The site on this target, a 4-oxalocrotonate tautomerase from Orbaceae, poses a problem of mixed chemistry. It is largely helical, with a few hydrophobic side chains scattered among lysines, acids and neutral polar groups. A binder must cover the greasy spots while offering partners to the polar groups it takes away from water.

Target sequence: MPILTLTTSIAITESKQEKIAKSLTTLTSQCLHKNKDVTMVNIVPDHGLWFGANGLVTDAVYQLSIFITAGTNTEKDIVSWLDETWQYLRKELDIADDSVCYTSVLNNDGTNWGFNGINQSTRNKT

Starting design, a minibinder of 79 residues: SNSSDAAEEKEFLLESTLRRMARVPIMMQRAQKNYQEKSAKASSPEEKARILQEYQAQMQDLQAHMPELQAELPEVKAM

Predicted starting complex, target first:
């Protein structure tokens, strides 16, 4: 039941956004063992991103985050997800090797988040 | 739907499986080094025991992962 957010400086067609969302969903299933049917991907294309002292980034760049329930993944899973999403997105978005693209895994306590009014701790116990 | 997208996905997933397989020994080596450094800095026998237990659990997880990935490889090739 993870939530992914991809924010990028690149304008991306709707067809390519759908392809990226599907591929990120597949990688999240393979690396983090999350159910594809309840994985949400939010894509924010053509968005201003500022890095360092140089201000607005004009090259292709992205930031990726995922919300997961704490304690449901090992370090092995997370390291794989971080690298596999980088390998996929740098090819798909044509990211230069010296670009900095931040990716974060937000390990949320299962009491603090959920969907449709029920937290993850309650859903996992039932 | 798109046959070229399916071929691209298969190739990426194959490369992904191989990268994840190659990462296992690297992670094992890093885990061993981190264990040695943390154990050397530990201030009590209780802390050293906890560090060892965490290391053993991490190594067991990594050791179990390689056969899982090896089993995945023929399934991806057959897609």

All structures and binding effects described here come from computation, not experiment.

The binder's first helix lays Phe12 and Leu13 against target Thr26, Leu27 and Tyr88, and brings Ser16, Arg19, Arg20 and Arg23 to the area around target Asp83 and Glu84. Its second helix gathers Asp61, Leu62 and His65 around target Lys76. Each trial mutates the working design, the best binder so far.

## Trial 1: positions 9 and 64

With E9L and A64N, predicted binding is improved. Binder Glu9, in the first helix, only grazes target Thr26, and leucine grazes Ser23 as well. Position 64 makes no lasting contact either way. Elsewhere, binder Arg20 gains a hydrogen bond to target Gln30. Removing a charge from the interface edge may help, though neither mutation is tested alone. Both are kept.

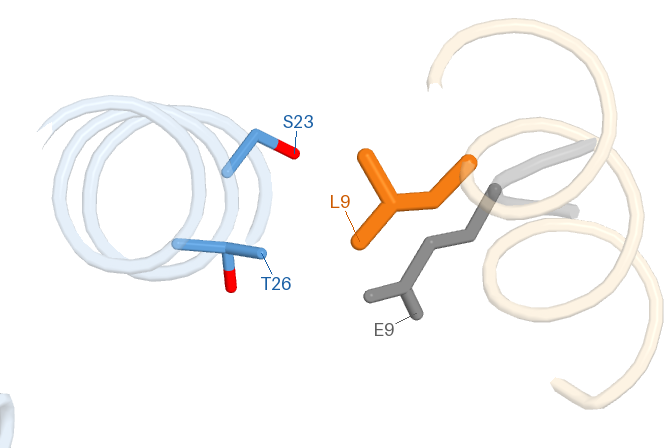
E9L beside target Ser23 and Thr26, with the old side chain gray, the new one orange and target residues blue. Here and below, any dashes link polar atoms that lie close in one sampled model; the text counts only contacts that most of the models share.

## Trial 2: positions 33, 47 and 65

K33A, E47D and H65W together improve predicted binding. Only position 65 touches the target, where tryptophan packs on Lys76 as histidine did. Its broader ring may cover the lysine's hydrocarbon stem better. Binder Leu13 gains contact with target Leu27, and binder Glu72 with Gln30, although binder Arg23 loses its polar links to target Ser80 and Glu84. All three mutations enter the working design.

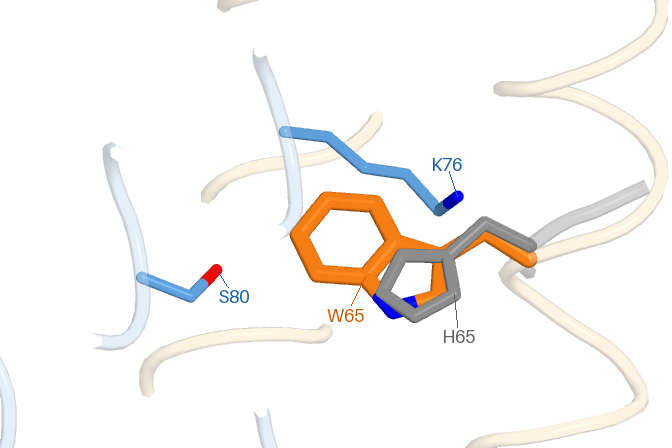
H65W with target Lys76 and Ser80.

## Trial 3: positions 13, 19 and 23

L13V, R19Q and R23K sharply reduce predicted binding, and no reliable complex emerges. In the working design, Leu13 covers target Thr26 and Leu27, while Arg19 and Arg23 form salt bridges with target Glu84 and Asp83. Valine is shorter, glutamine is uncharged, and lysine lacks arginine's broad hydrogen-bonding tip. Any of these could matter.

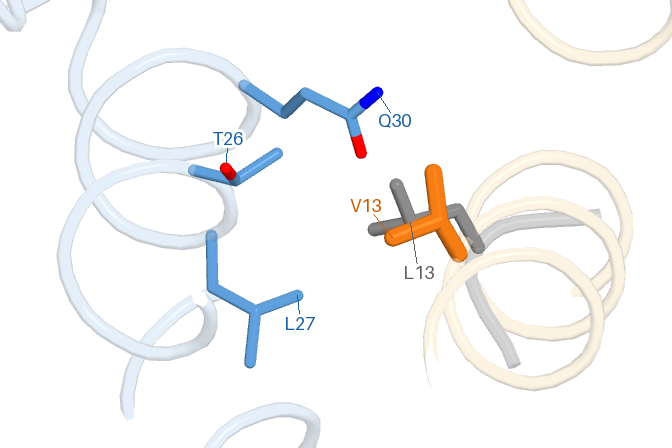
L13V, overlaid on the earlier design's pose, with target Thr26, Leu27 and Gln30.

## Trial 4: positions 26, 61 and 65

Predicted binding is reduced by I26K, D61E and W65H. Binder position 26 stays off the target. Glu61 keeps aspartate's hydrogen bond to target Thr74 but loses the salt bridge to Lys76, suggesting that the longer acid fits less well. Histidine at 65 still meets that lysine, with a smaller ring. Binder Arg23 recovers its earlier polar links, but the working design stands.

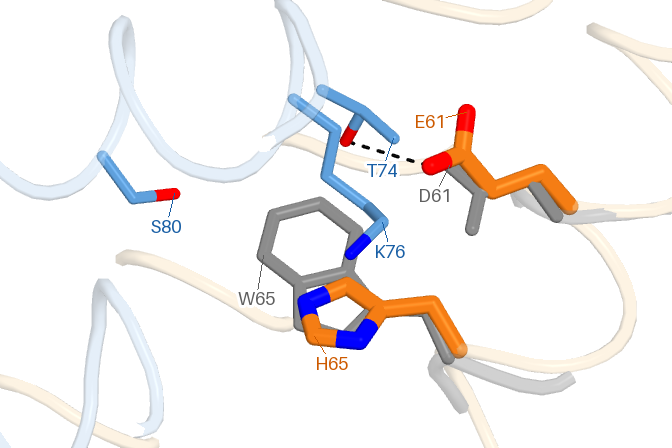
D61E and W65H with target Thr74, Lys76 and Ser80.

## Trial 5: positions 16 and 72

S16N and E72R leave predicted binding greatly reduced, with no trustworthy placement of the binder. Its Ser16 had hydrogen-bonded and packed against target Glu84, where asparagine may be too bulky. Its Glu72 had rested on target Gln30, and arginine both lengthens that side chain and reverses its charge.

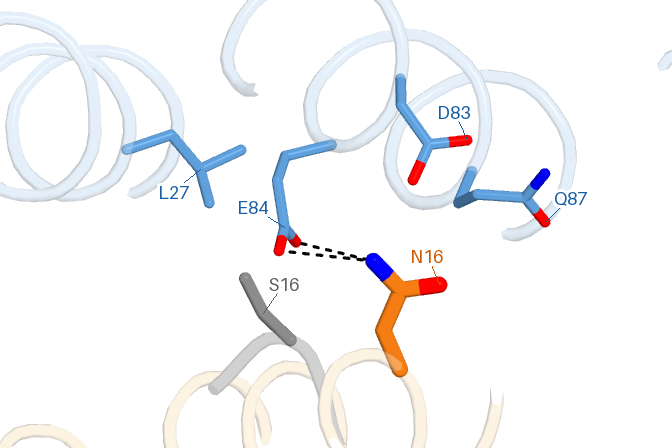
S16N with target Leu27, Asp83, Glu84 and Gln87.

## Trial 6: positions 20 and 56

After R20A and Q56N, predicted binding is heavily reduced and the docking becomes uncertain. Binder Arg20 had hydrogen-bonded to target Gln30 and packed on Cys31 and Ser80, a span alanine cannot cover. Since binder Gln56 had no stable contact, losing the arginine is the likelier cause.

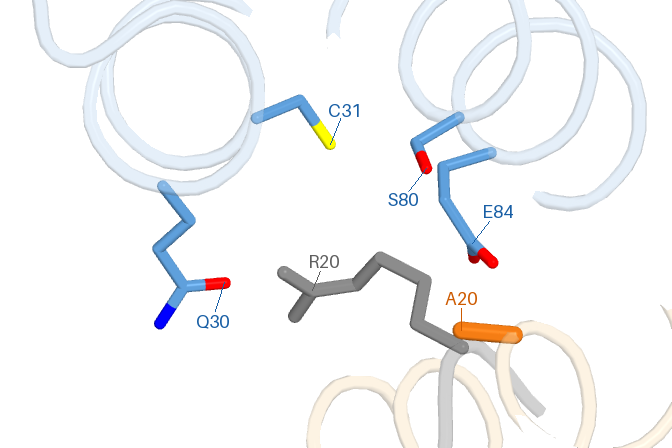
R20A with target Gln30, Cys31, Ser80 and Glu84.

## Trial 7: positions 13 and 72

The pair L13S and E72N strongly reduces predicted binding, leaving no dependable pose. Serine puts a small polar group where leucine covered target Thr26 and Leu27, probably giving up hydrophobic packing. Asparagine may also fall short of target Gln30, which glutamate reached.

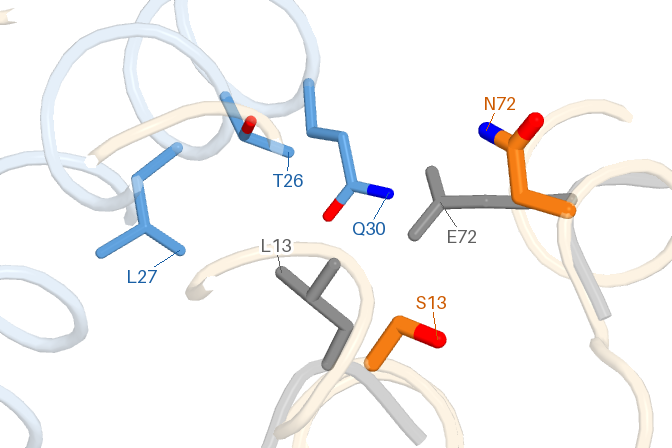
L13S and E72N, overlaid on the earlier design's pose, with target Thr26, Leu27 and Gln30.

## Trial 8: positions 60 and 72

Q60A and E72Q improve predicted binding. Position 60, in the second helix, makes no persistent contact. Gln72 keeps glutamate's length and hydrogen-bonds to the backbone of target Gln30, plausibly because an amide can donate to a carbonyl while a carboxylate cannot. Binder Arg20 also bonds to that backbone, and binder Glu68 now bonds to and packs on target His33. Both mutations carry forward.

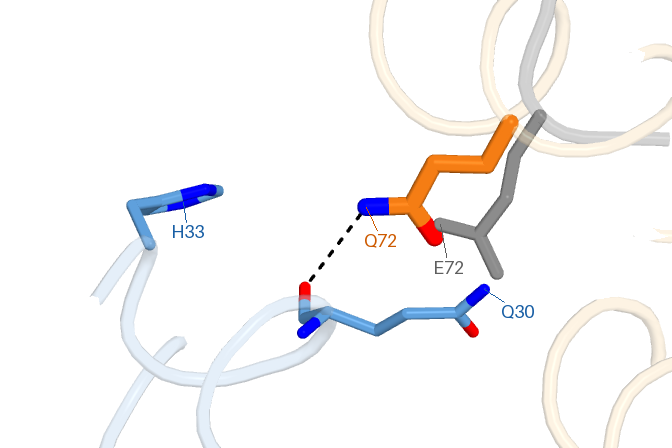
E72Q with target Gln30 and His33.

## Trial 9: positions 9, 12 and 68

With L9M, F12L and E68D, predicted binding is greatly reduced. Binder Met9 trades target Ser23 for Lys22. Leu12 keeps target Leu27 and Tyr88 and picks up Ser23, but loses Gln87. Asp68, one carbon shorter than glutamate, no longer holds target His33, and binder Asp5 loses its salt bridge to target Lys19. The shorter side chains at 12 and 68 may both contribute.

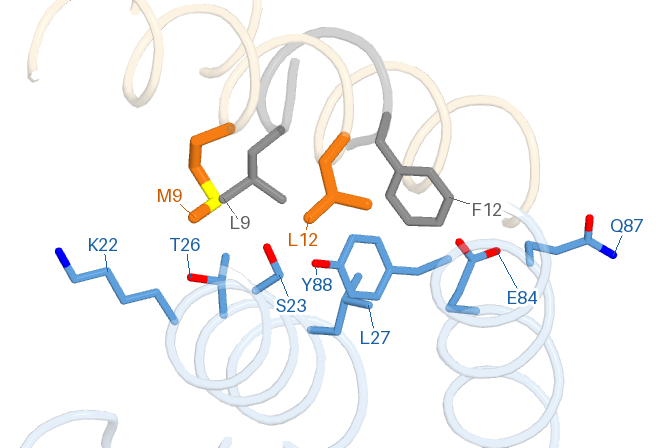
F12L and L9M with target Lys22, Ser23, Thr26, Leu27, Glu84, Gln87 and Tyr88.

## Trial 10: positions 23 and 61

R23H and D61Q reduce predicted binding severely, and the complex cannot be placed with confidence. Two salt bridges are at stake: binder Arg23 to target Asp83, and binder Asp61 to target Lys76. Histidine is mostly neutral and glutamine is uncharged, so neither is likely to substitute.

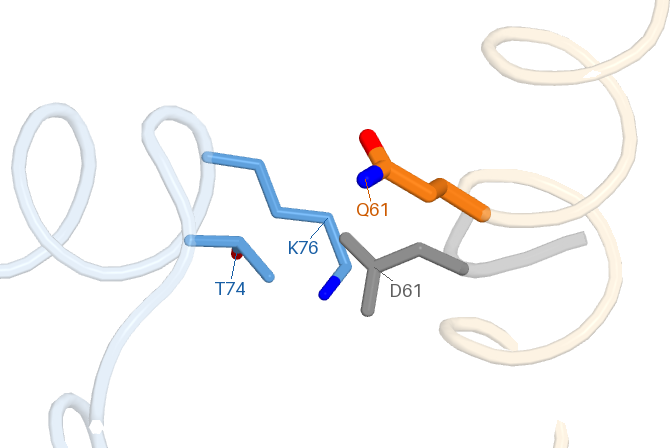
D61Q with target Thr74 and Lys76.

## Trial 11: positions 19, 27 and 72

Predicted binding is much reduced by R19H, M27E and Q72T, with no convincing pose. Histidine gives up the charge that paired with target Glu84. Binder Met27 had packed on target Glu75 and Lys76, and an acid there might be repelled by the former. Threonine is probably too short for Gln72's bond to the target backbone.

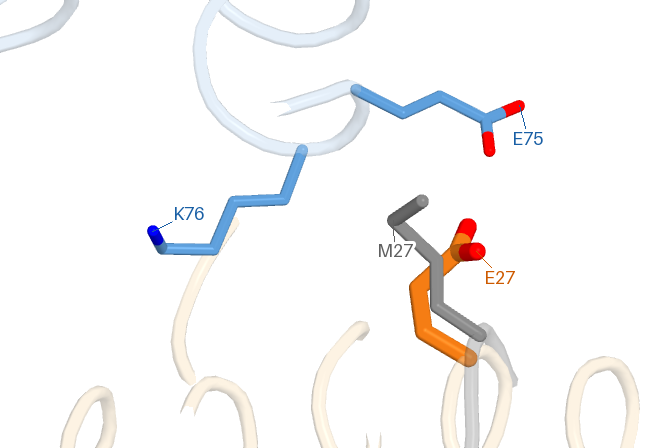
M27E, overlaid on the earlier design's pose, with target Glu75 and Lys76.

## Trial 12: positions 23 and 61

R23E with D61E markedly reduces predicted binding and leaves the binder's position unresolved. Glu23 would face target Asp83 with a like charge, turning attraction into repulsion. D61E already accompanied the loss of the bridge to target Lys76 in trial 4, so both mutations are suspect.

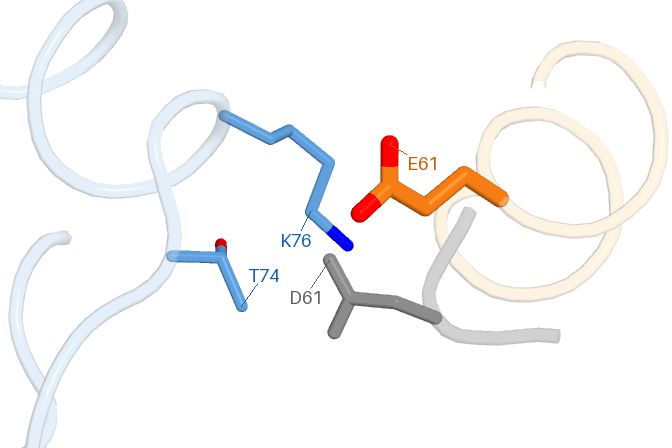
D61E with target Thr74 and Lys76.

## Trial 13: positions 16, 58 and 68

S16G, Q58I and E68R greatly reduce predicted binding, and no clear complex forms in the model. Glycine removes the hydroxyl that met target Glu84 and tends to loosen helices. Arginine replaces the acid that bonded to target His33. Binder Gln58 only brushed target Glu75, so its replacement probably matters less.

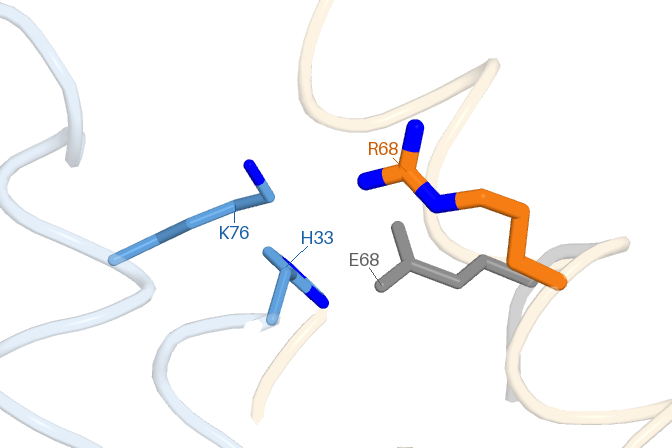
E68R with target His33 and Lys76.

## Trial 14: positions 13, 19 and 20

Under L13Q, R19H and R20I, predicted binding is drastically reduced and the pose is unreliable. Glutamine brings polarity to the patch at target Leu27, and histidine is a poor charge partner for target Glu84. Isoleucine offers bulk, but its side chain cannot make Arg20's hydrogen bonds to target Gln30.

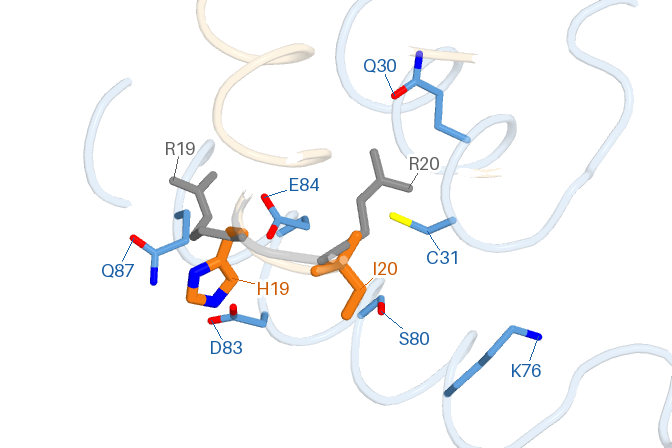
R20I and R19H, overlaid on the earlier design's pose, with target Gln30, Cys31, Lys76, Ser80, Asp83, Glu84 and Gln87.

## Trial 15: positions 12 and 65

F12I and W65Y sharply reduce predicted binding, with no credible docking. Binder Phe12 had spanned target Leu27, Gln87 and Tyr88, and branched isoleucine may be unable to match that flat ring. Tyrosine stays aromatic but offers target Lys76 less surface than tryptophan.

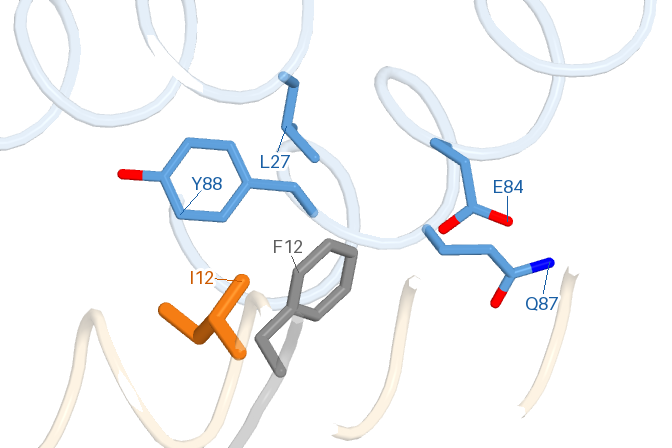
F12I with target Leu27, Glu84, Gln87 and Tyr88.

## Trial 16: positions 12, 27 and 72

Predicted binding is reduced with F12W, M27Y and Q72Y. Binder Trp12 keeps target Gln87 and Tyr88 but loses Leu27, so a bigger ring does not seem to fit better. Tyr27 meets target Val79 in place of Glu75 and Lys76. Tyr72 touches target Gln30 without the backbone hydrogen bond. Binder Asp61 also comes near the like charge of target Asp77. The working design remains that of trial 8.

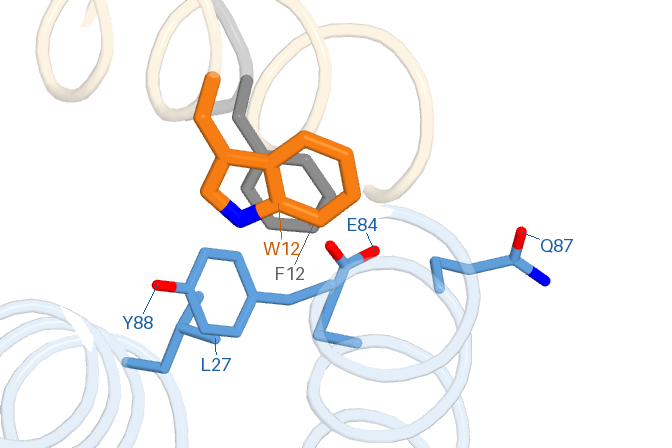
F12W with target Leu27, Glu84, Gln87 and Tyr88.

## Trial 17: positions 20, 23 and 68

R20A, R23L and E68L leave predicted binding far reduced and the binding mode undefined. The original side chains made polar bonds to target Gln30, Asp83 and His33, respectively. Leucine at 23 might still pack on target Val79, but none of the new side chains can supply those bonds.

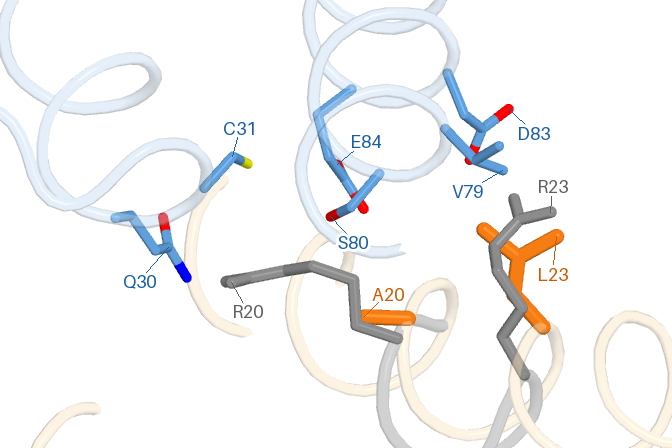
R20A and R23L with target Gln30, Cys31, Val79, Ser80, Asp83 and Glu84.

## Trial 18: positions 18, 58 and 74

With L18F, Q58H and P74A, predicted binding is improved. Binder positions 18 and 74 have no sustained target contact before or after, and His58 skims target Glu75 much as glutamine did. The contacts do not explain the gain. All three mutations are kept.

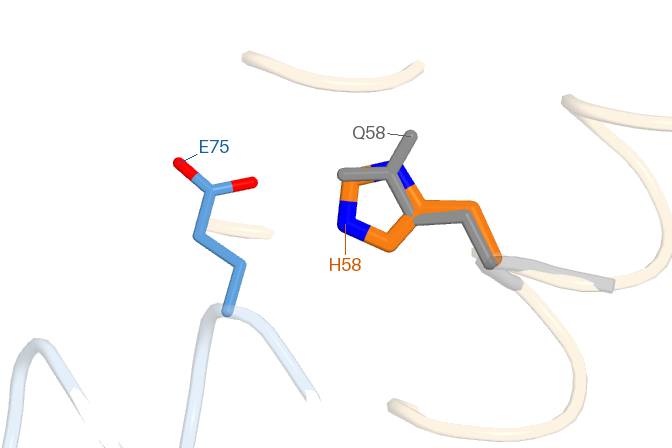
Q58H with target Glu75.

## What the target asks of a binder

The best design comes from trial 18. It combines the mutations of trials 1, 2, 8 and 18, and its predicted binding is greatly improved over the start, with a confidently modelled interface.

Final design: SNSSDAAELKEFLLESTFRRMARVPIMMQRAQANYQEKSAKASSPEDKARILQEYQAHMADLQNWMPELQAQLAEVKAM

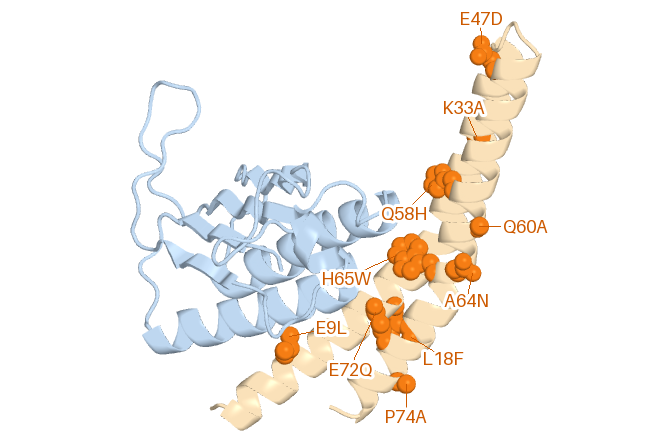
The final complex, with the target pale blue, the binder pale orange and side chains that differ from the start as orange spheres.

Because mutations always came in groups, preferences at single positions are inferences. On the binder's first helix, the predictions favor phenylalanine at 12 against target Leu27, Gln87 and Tyr88, leucine at 13 against Thr26, and a small hydroxyl at 16 for Glu84. They favor arginines at 19 and 23 for target Glu84 and Asp83, and at 20 for Gln30. Binder Asp5 and Glu8 pair with target Lys19, and Leu9 rests on Ser23.

Around target Lys76, they favor a short acid at binder position 61, with Met27, Leu62 and Trp65 providing packing. Glutamate at 68 suits target His33, and glutamine at 72 suits the Gln30 backbone.

The predictions argue against resizing Phe12 or Ser16, shrinking Leu13 or making it polar, replacing the three arginines, and facing target acids with more acid. Even keeping the chemical group while changing its reach, as in D61E or E68D, accompanies lost bonds and reduced predicted binding.